User: The target is a response regulator receiver from Cellulophaga.

Target sequence: MNIKSIILVDDDESTNFINSVFIKKLDIDVDVYKALNGEEALQILEESLEDSDFFPCLLTLDINMPVMNGWAFLERYKKLTTTIKDNCVIVMTTVSEDDKDLIRATDNEDVKEFFQKPMSDEKFSALLNKYFI

Starting antibody Fv, numbered sequentially along each chain: VH: EVQLVQSGAEVKKPGESLKISCKGSGYKFTFSYIGWVRQMPGKGLEWMGIIDLLDSVTRYSPSFQGQVTISADKSITTAYLQWSSLKASDTAMYYCARRPRKILDYSDHWGQGTLVTVSS VL: DIVMTQTPLSSPVTLGQPASISCRSSQSLEIYEGYYLLYWLQQRPGQPPRLLIYEASYRLSGVPDRFSGSGAGTDFTLKISRVEAEDVGVYYCMQNNFRTETFGGGTKVEIK

This is the structural model for those sequences.
């Protein structure tokens, strides 16, 4: 499995904890980080540029968050260096059934997948096998 | 090796200000939280609050909100606990504790403690 | 506000005998199916606290297997199967609900 880090970006700390449990069930050698908004997620990415043990990474991104929501994060993310963007897979998550969010996520070239919450160990396993083999 | 080294013991009078420190080393300081815990003489542990070192956001126990200030200086990898006006009831041992930003929801390293004595 | 109640306050134990410490929370500590945000700490005399058990039942690396945690919901237990001289100290349960952390009042374990 060619992955070093997973960044769980959700303002709900319980959701981040539960998602970490799903990842632990996969029994893989990966570091899991949590961010409570898009600004924290950007800081983790930027401060990790020189860390050879951080990339490649998976980032799961909730849409609705305070401070910096998922869409605002993506606007900032597209301006980041190709060193980050070439080594990070972004997946968006939502509780929403709104097709507008699906269309918007599909139209964003940086977003690889869009999932309705809740996540699962099966969904994480599928993502890792698709993007990090 | 992860280390948290706290500033030395303090003897103060009521009404004086105080700032004690907790210096972290051996890890990426900003990828963590520092919590503060009080232990009054002969008493149990009391959680005071925590600072997220990535964005400097703090949370306080309701019992300590407005009573102390938690802060950090990332450039020297140091967190602080500060009083503007000490009371005799602030006499206690104060510990800092690190919670890594990795998905570990507990403190994995503790400082050695700073004894603060406030008496007239 | 979550209240954590620990019993007993003091547990004098004959060397080599078991000790059992109870912790009760005012609310369920279950975060996810079978996962409880309940932690056990040890404070030896003159030392800072250290973590023994996380998430109610998982022993931290390096903690002797004579320490075990169990429980669910609001009722949790720390057991020491055979108390050794180095186990003297005060034991605290703690909860973390991601807003505040709350300690129990502590249980002193001592050799009688």
């Amino acid at each position: 499995m060619n992955i070093k880090s997973i960044i769980l970006v959700d303002d709900d700390e319980s959701t981040n904890f539960i998602n970490s449990v799903f990842i632990k069930k996969l029994d893989i050698d990966v570091d899991v980080y949590k961010a409570l908004n898009g600004e924290e997620a950007l800081q983790i990415l930027e401060e990790s540029l020189e860390d050879s043990d951080f990339f490649p990474c998976l980032l799961t991104l909730d849409i609705n968050m305070p401070v910096m929501n998922g869409w605002a994060f993506l606007e900032r993310y597209k301006k980041l260096t190709t060193t980050i963007k070439d080594n990070c897979v972004i997946v968006m998550t939502t509780v929403s059934e709104d097709d507008k969010d699906l269309i918007r996520a599909t139209d964003n070239e940086d977003v690889k997948e869009f999932f309705q919450k809740p996540m699962s160990d099966e969904k994480f396993s599928a993502l890792l096998n698709k993007y990090f083999i | 090796e992860v280390q948290l080294v706290q500033s030395g013991a303090e003897v103060k009078k009521p009404g004086e200000s105080l700032k004690i420190s907790c210096k972290g080393s051996g890890y990426k300081f900003t990828f963590s939280y520092i919590g503060w815990v009080r232990q009054m003489p002969g008493k149990g542990l009391e959680w005071m609050g925590i600072i997220d070192l990535l964005d400097s956001v703090t949370r306080y126990s309701p019992s300590f909100q407005g009573q102390v200030t938690i802060s950090a200086d990332k450039s020297i990898t140091t967190a602080y606990l500060q009083w503007s006006s000490l009371k005799a009831s602030d006499t206690a041992m104060y510990y800092c504790a690190r919670r890594p930003r990795k998905i570990l929801d507990y403190s994995d390293h503790w400082g050695q403690g700073t004894l603060v004595t406030v008496s007239s | 506000d979550i209240v954590m109640t620990q019993t007993p306050l003091s547990s004098p134990v004959t060397l080599g005998q078991p000790a059992s410490i109870s912790c009760r929370s005012s609310q369920s500590l279950e975060i996810y199916e079978g996962y409880y945000l309940l932690y056990w700490l040890q404070q030896r005399p003159g030392q800072p606290p250290r973590l023994l058990i996380y998430e109610a039942s998982y022993r931290l690396s390096g903690v002797p297997d004579r320490f075990s945690g169990s429980g669910a919901g609001t009722d949790f237990t720390l057991k020491i199967s055979r108390v050794e001289a180095e186990d003297v100290g005060v034991y605290y349960c703690m909860q973390n609900n991601f807003r505040t952390e709350t300690f129990g009042g502590g249980t002193k374990v001592e050799i009688k």

All structures here are model-generated, and the binding effects are predicted from them rather than measured.

What happens with heavy-chain F31L and D52E plus light-chain Y32F?

Expert: Predicted binding is weaker. Heavy-chain F31 lies against target Y33, I44 and E47, whereas the smaller leucine reaches only I44, which heavy-chain L54 stops touching. D52E leaves a negative charge beside target E40, and light-chain Y32F keeps its contacts with target I18, V21 and F22. Reduced packing may contribute, but the mutations are not separated. The starting design remains the parent.

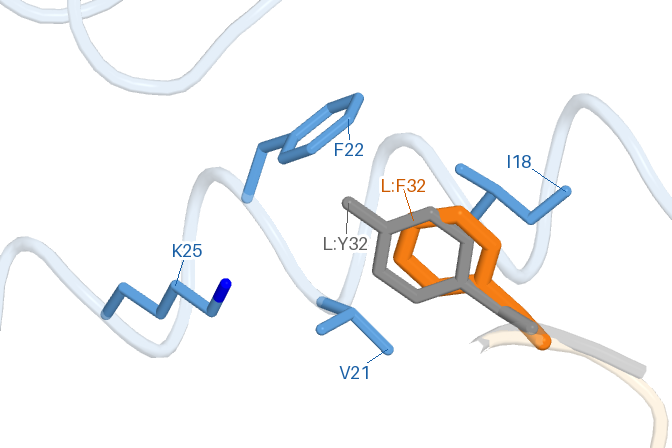
Light-chain Y32F beside target I18, V21, F22 and K25, with the old side chain gray, the new one orange and target residues blue. Dashes in these pictures mark polar contacts in a single prediction; the discussion ignores those that don't recur across predictions.

User: What about heavy-chain D55S, R99Q and K102N?

Expert: This variant is a better predicted binder and becomes the parent. D55S preserves contact with target E40 while removing a negative charge next to it, plausibly easing repulsion. R99Q trades a glancing contact with target E13 for one with K34. K102N gives up a salt bridge to target D31 but stays against Y33.

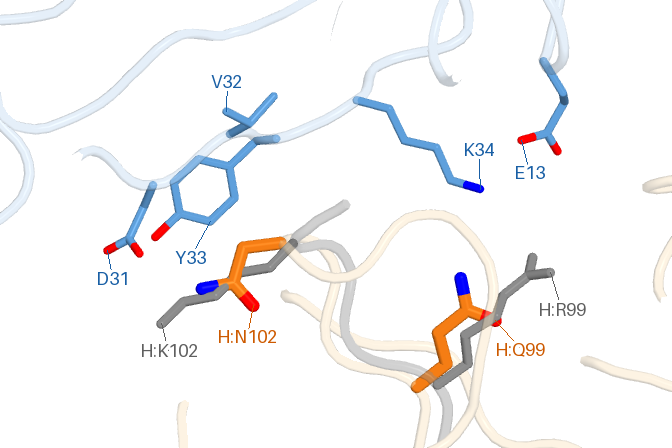
Heavy-chain K102N and R99Q with target E13, D31, Y33 and K34.

User: How do heavy-chain S55N and R101I fare?

Expert: They are predicted to be tolerated, with no clear gain, so the parent stays. The asparagine adds a hydrogen bond to target E40. R101I loses the salt bridge to that glutamate, yet still touches target Y33 and I44 and bonds to the K34 backbone through its own backbone. The gain and loss at E40 may offset each other.

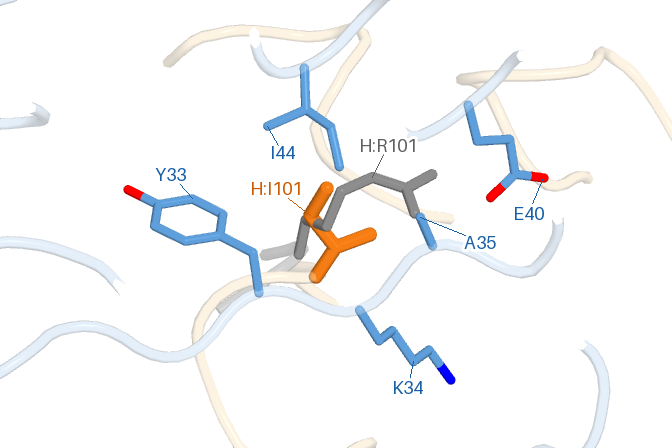
Heavy-chain R101I with target Y33, K34, E40 and I44.

User: And heavy-chain F31L and I103L with light-chain I31V?

Expert: Predicted binding is about the same, and none is carried forward. F31L loses target Y33 but retains I44 and E47. Neither residue at heavy-chain 103 makes a consistent contact in these models. Light-chain I31V still meets target S14 and F17, and light-chain Y35 gains contact with F17, so these hydrophobic swaps largely preserve the packing.

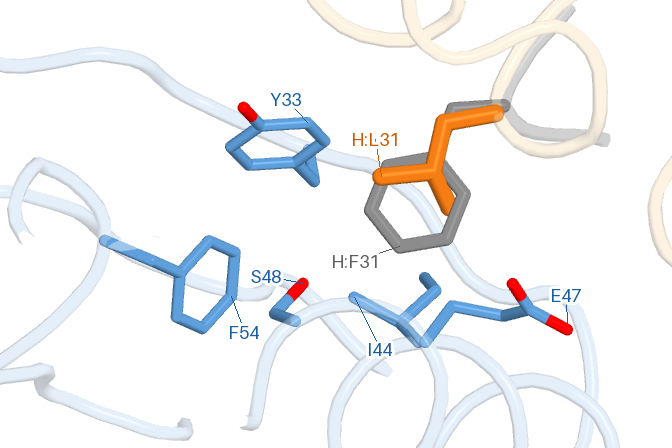
Heavy-chain F31L with target Y33, I44 and E47.

User: What do heavy-chain N102D and light-chain Y32L and F98L do?

Expert: They are predicted to be severely damaging. In the parent, heavy-chain N102 touches target Y33, light-chain Y32 covers target I18, V21 and F22, and light-chain F98 meets target E13 and F17. The variant cannot be placed reliably on the target, so its contacts offer no explanation.

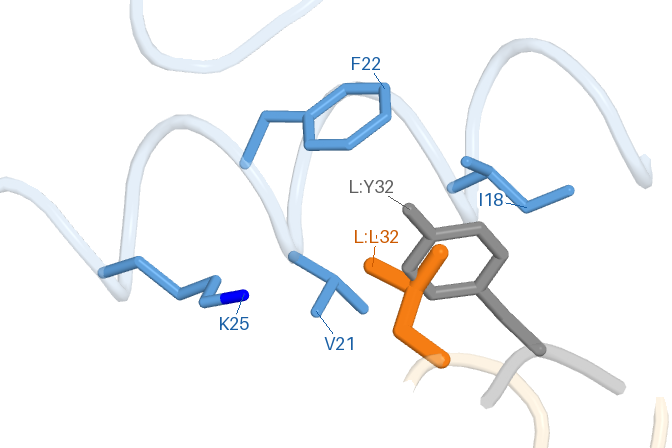
Light-chain Y32L with target I18, V21 and F22.

User: What about heavy-chain Y33K, R101Y and L104E?

Expert: These are expected to hurt. R101Y gives up the salt bridge to target E40, the hydrogen bond to the K34 backbone and close packing with Y33 and I44, leaving the tyrosine only grazing the surface. Heavy-chain Y33K and L104E both lose contact with target K34. The new glutamate pairs with target K24, apparently without making up the difference.

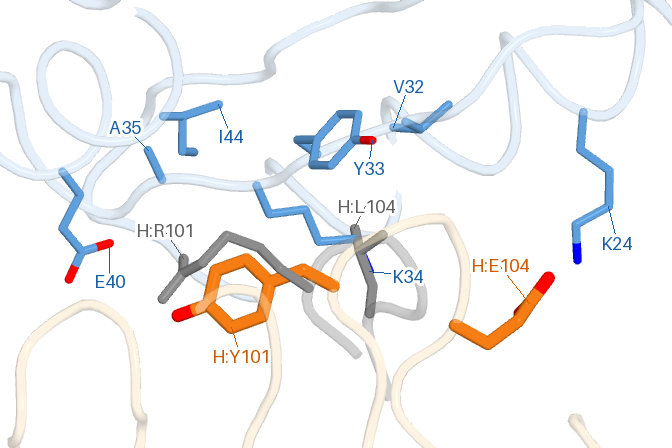
Heavy-chain R101Y and L104E with target K24, Y33, K34 and E40.

User: And light-chain Y32V with E55D?

Expert: The pair is predicted to diminish binding. Valine reaches only target I18, where tyrosine also spans V21 and F22. E55D keeps its charge but loses both the salt bridge to target K24 and contact with F17. Both replacements seem too short for their sites, although other antibody residues pick up some contacts.

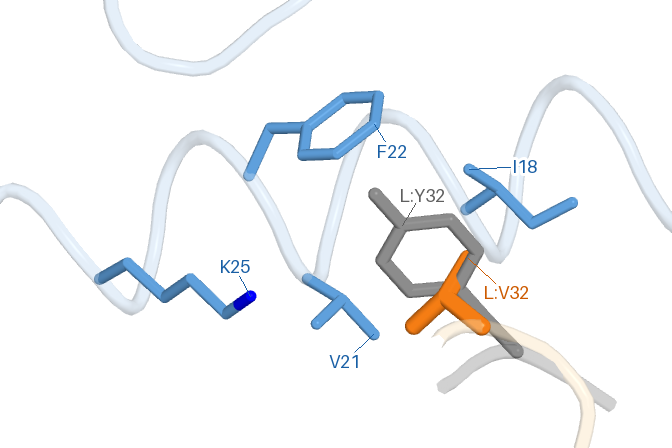
Light-chain Y32V with target I18, V21 and F22.

User: Suppose heavy-chain K28Y is combined with light-chain I31V and Y32V.

Expert: Predicted binding is much weaker. K28Y keeps the hydrogen bond to the target E47 backbone but no longer nestles against that residue, and heavy-chain T30 loses its bond to it. I31V retains its contacts, while Y32V exchanges target V21 and F22 for F17, which light-chain F98 stops touching. Losses on both chains may explain the size of the drop.

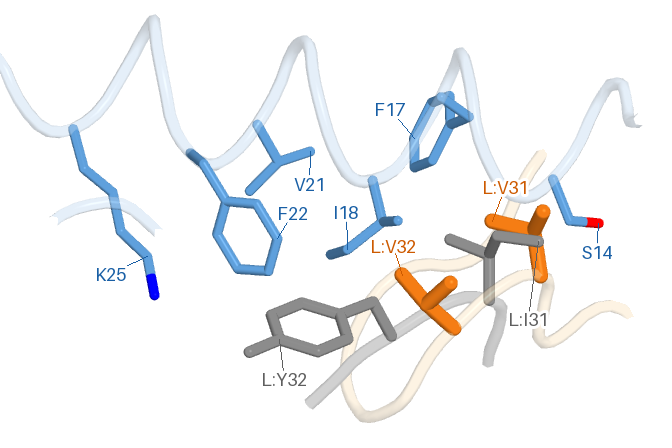
Light-chain Y32V and I31V with target S14, F17, I18, V21 and F22.

User: How about heavy-chain D52N and light-chain I31V?

Expert: Predicted binding is essentially unchanged, so the parent is kept. D52N replaces a like-charge approach to target E40 with a hydrogen bond, which looks favorable. However, I31V loses target S14, now touched by light-chain F98, and heavy-chain K28 loses packing against target E47. These shifts may cancel.

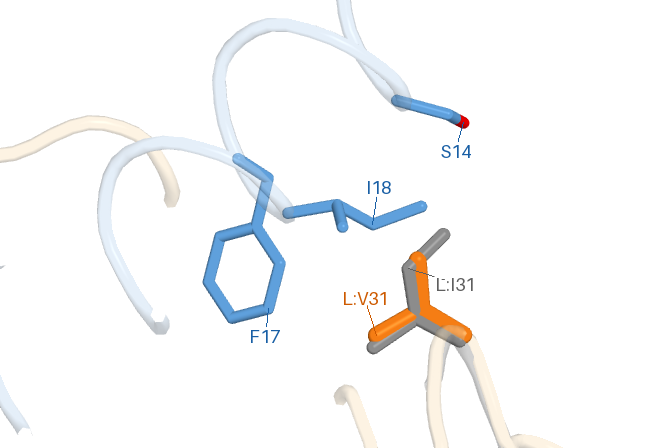
Light-chain I31V with target S14, F17 and I18.

User: What happens with light-chain I31R and Y35L?

Expert: This is a far poorer predicted binder. I31R loses target S14 and places a charged side chain against hydrophobic F17. Y35L moves from target V21 to F17, while light-chain E55 loses its F17 contact. Light-chain R99 also ends up near target K34, so repulsion may compound a poorer fit on the helix.

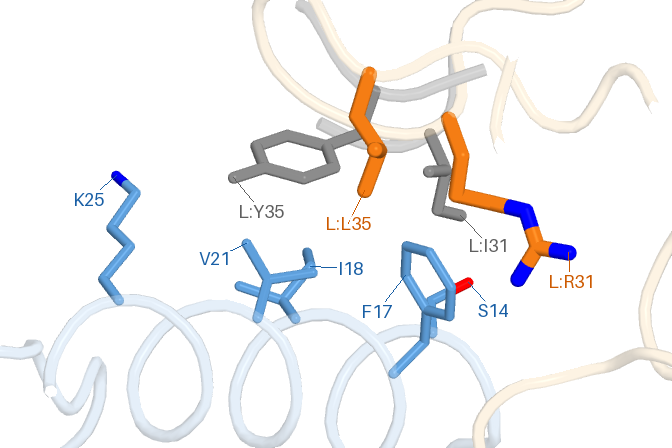
Light-chain I31R and Y35L with target S14, F17 and V21.

User: And heavy-chain R101K and D105E with light-chain Y32F?

Expert: Together they are expected to hurt. Lysine preserves the salt bridge to target E40, but lacks arginine's packing with Y33 and I44 and its bond to the K34 backbone. D105E loses target F17, and Y32F loses target V21. Every charge is conserved, which suggests that shape and hydrogen bonding matter too.

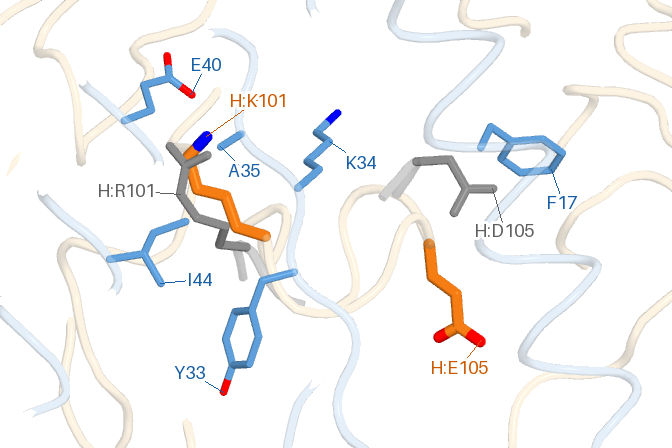
Heavy-chain R101K and D105E with target F17, Y33, K34, E40 and I44.

User: What about heavy-chain F31L with light-chain N96R?

Expert: The pair is predicted to boost binding greatly, and this variant becomes the parent. F31L keeps target I44 while losing Y33 and E47, and light-chain 96 has no persistent target contact before or after. Elsewhere, heavy-chain T30 settles against target E47, and heavy-chain N102 gains contact with target D31 and a hydrogen bond to the V32 backbone. The mutated residues' own contacts do not explain the gain, so it may be indirect, and neither mutation is tested alone.

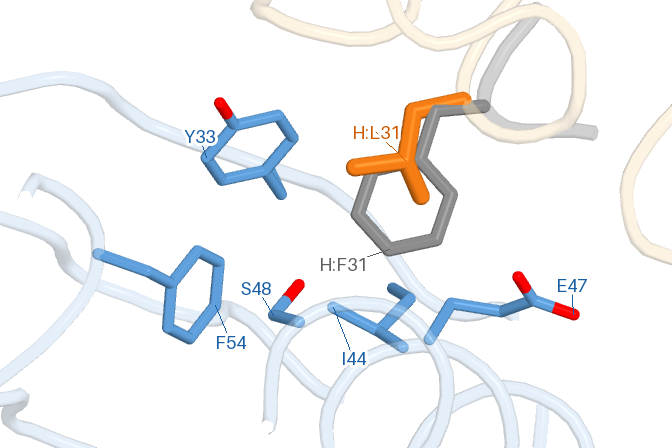
Heavy-chain F31L with target Y33, I44, E47 and S48.

User: How do heavy-chain K28H and light-chain Y32I compare with that parent?

Expert: Predicted binding is far weaker. The histidine still touches and hydrogen-bonds to target E47, but heavy-chain T30 loses its bond there. Y32I holds target I18 and F22 without V21, and light-chain Y35 loses target F17. A branched aliphatic side chain may cover this helix less well than a broad ring.

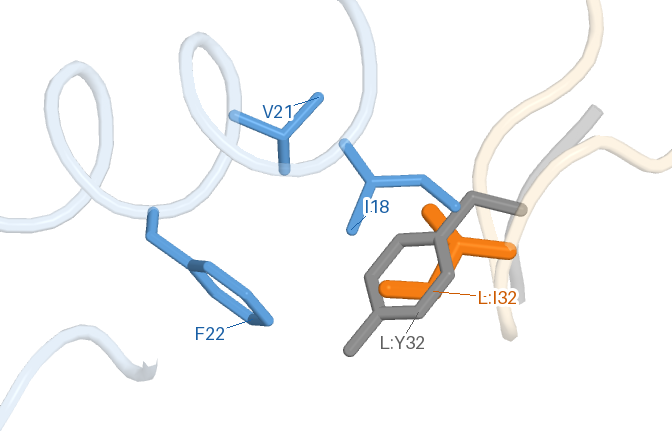
Light-chain Y32I with target I18, V21 and F22.

User: What about heavy-chain Y33F with light-chain Y35H and F98Y?

Expert: They are predicted to diminish binding. Heavy-chain Y33F loses a faint contact with target K34, while Y35H retains target F17 and V21. F98Y gains a hydrogen bond to target S14 but leaves F17, and the salt bridge from light-chain E55 to target K24 disappears. The new polar contact may be worth less than those it accompanies losing.

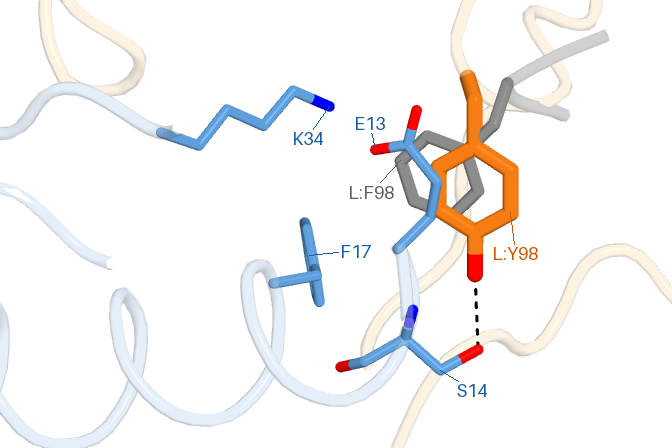
Light-chain F98Y with target E13, S14 and F17.

User: And heavy-chain Y33W and L54K with light-chain L37M?

Expert: This combination is expected to hurt badly. L54K forms a salt bridge with target E47 but abandons E40 and I44. Hydrogen bonds from heavy-chain K28 and R101 to the target backbone also vanish. The tryptophan finds no stable contact, and L37M stays against target F17. The added charge pair apparently cannot offset the disturbed heavy-chain fit.

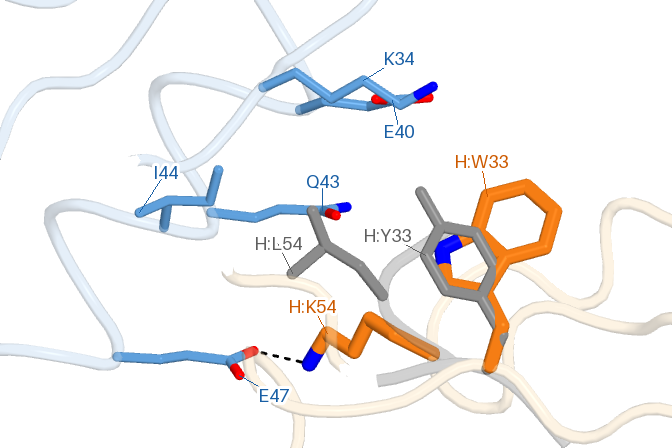
Heavy-chain L54K and Y33W with target K34, E40, Q43, I44 and E47.

User: What do heavy-chain L53A and N102K do?

Expert: They make a poorer predicted binder. Heavy-chain 53 has no lasting target contact either way. Lysine at 102 restores the salt bridge to target D31, but sacrifices asparagine's hydrogen bonds to D31 and the V32 backbone. A short amide may suit this strand better, though an indirect cost from L53A is also possible.

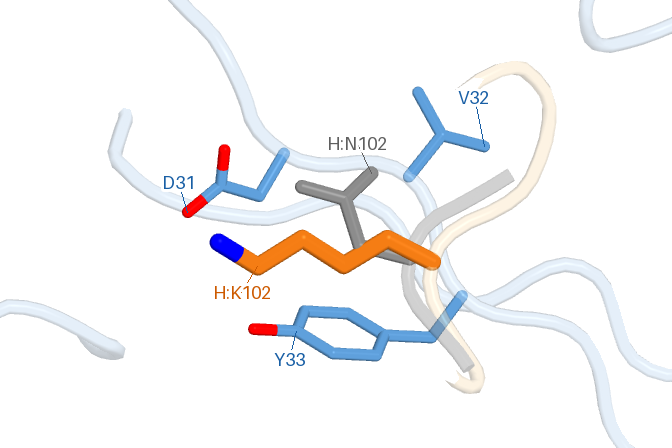
Heavy-chain N102K with target D31, V32 and Y33.

User: How about heavy-chain S55L with light-chain Y32L and Y35N?

Expert: Predicted binding is weaker. Y32L loses target F22 and Y35N loses target F17, reducing coverage of the hydrophobic helix face. S55L still touches target E40, but heavy-chain L54 shifts from E40 to E47, and heavy-chain R101 loses its bond to the target K34 backbone. Heavy-chain D52 no longer sits near target E40, but any relief seems insufficient.

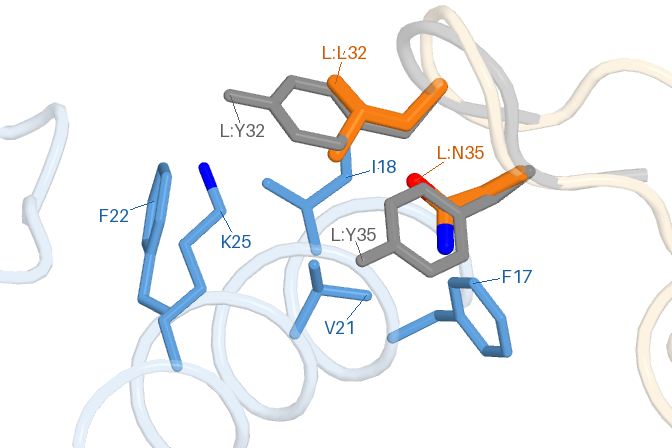
Light-chain Y32L and Y35N with target F17, I18, V21 and F22.

User: Which design comes out best overall?

Expert: The variant carrying heavy-chain F31L, D55S, R99Q and K102N with light-chain N96R. It is a far better predicted binder than the starting design, and its interface is modelled with confidence.

Final sequence: VH: EVQLVQSGAEVKKPGESLKISCKGSGYKFTLSYIGWVRQMPGKGLEWMGIIDLLSSVTRYSPSFQGQVTISADKSITTAYLQWSSLKASDTAMYYCARQPRNILDYSDHWGQGTLVTVSS VL: DIVMTQTPLSSPVTLGQPASISCRSSQSLEIYEGYYLLYWLQQRPGQPPRLLIYEASYRLSGVPDRFSGSGAGTDFTLKISRVEAEDVGVYYCMQRNFRTETFGGGTKVEIK

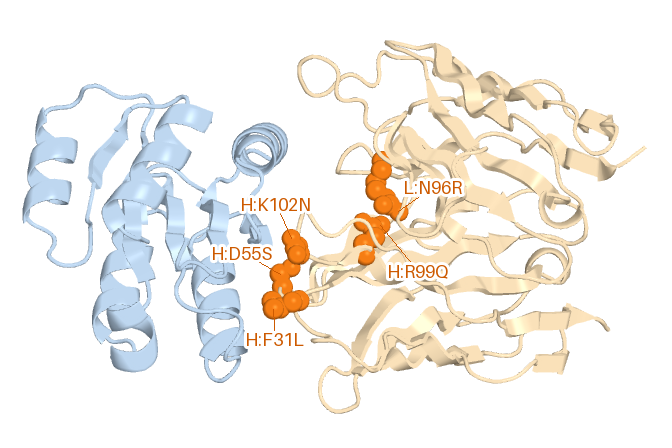
The final complex, with the target pale blue, the antibody pale orange and side chains that differ from the start as orange spheres.

User: What does this target want from a binder?

Expert: The predictions favor broad hydrophobic coverage of target F17, I18, V21 and F22, using aromatics at light-chain 32, 35 and 98 and aliphatic residues at 31 and 37. Every variant replacing light-chain Y32 is a poorer predicted binder, though each carries other mutations. Nearby, glutamate at light-chain 55 has the reach to pair with target K24.

Along the target strand from D31 to K34, they favor packing combined with backbone hydrogen bonds, supplied by heavy-chain R101, N102 and I103, with L104 adding hydrophobic contact. R101 also pairs with target E40, although isoleucine there is tolerated alongside S55N. On the target's E40 to E47 helix, the favored design has leucines at heavy-chain 31 and 54, a small neutral residue at 55, and hydrogen bonds from K28 and T30. It also includes light-chain R96, whose role is unexplained.

The predictions argue against shrinking the light-chain aromatics, assuming that equal charge means equal fit, and gaining a salt bridge at the expense of packing or backbone hydrogen bonds.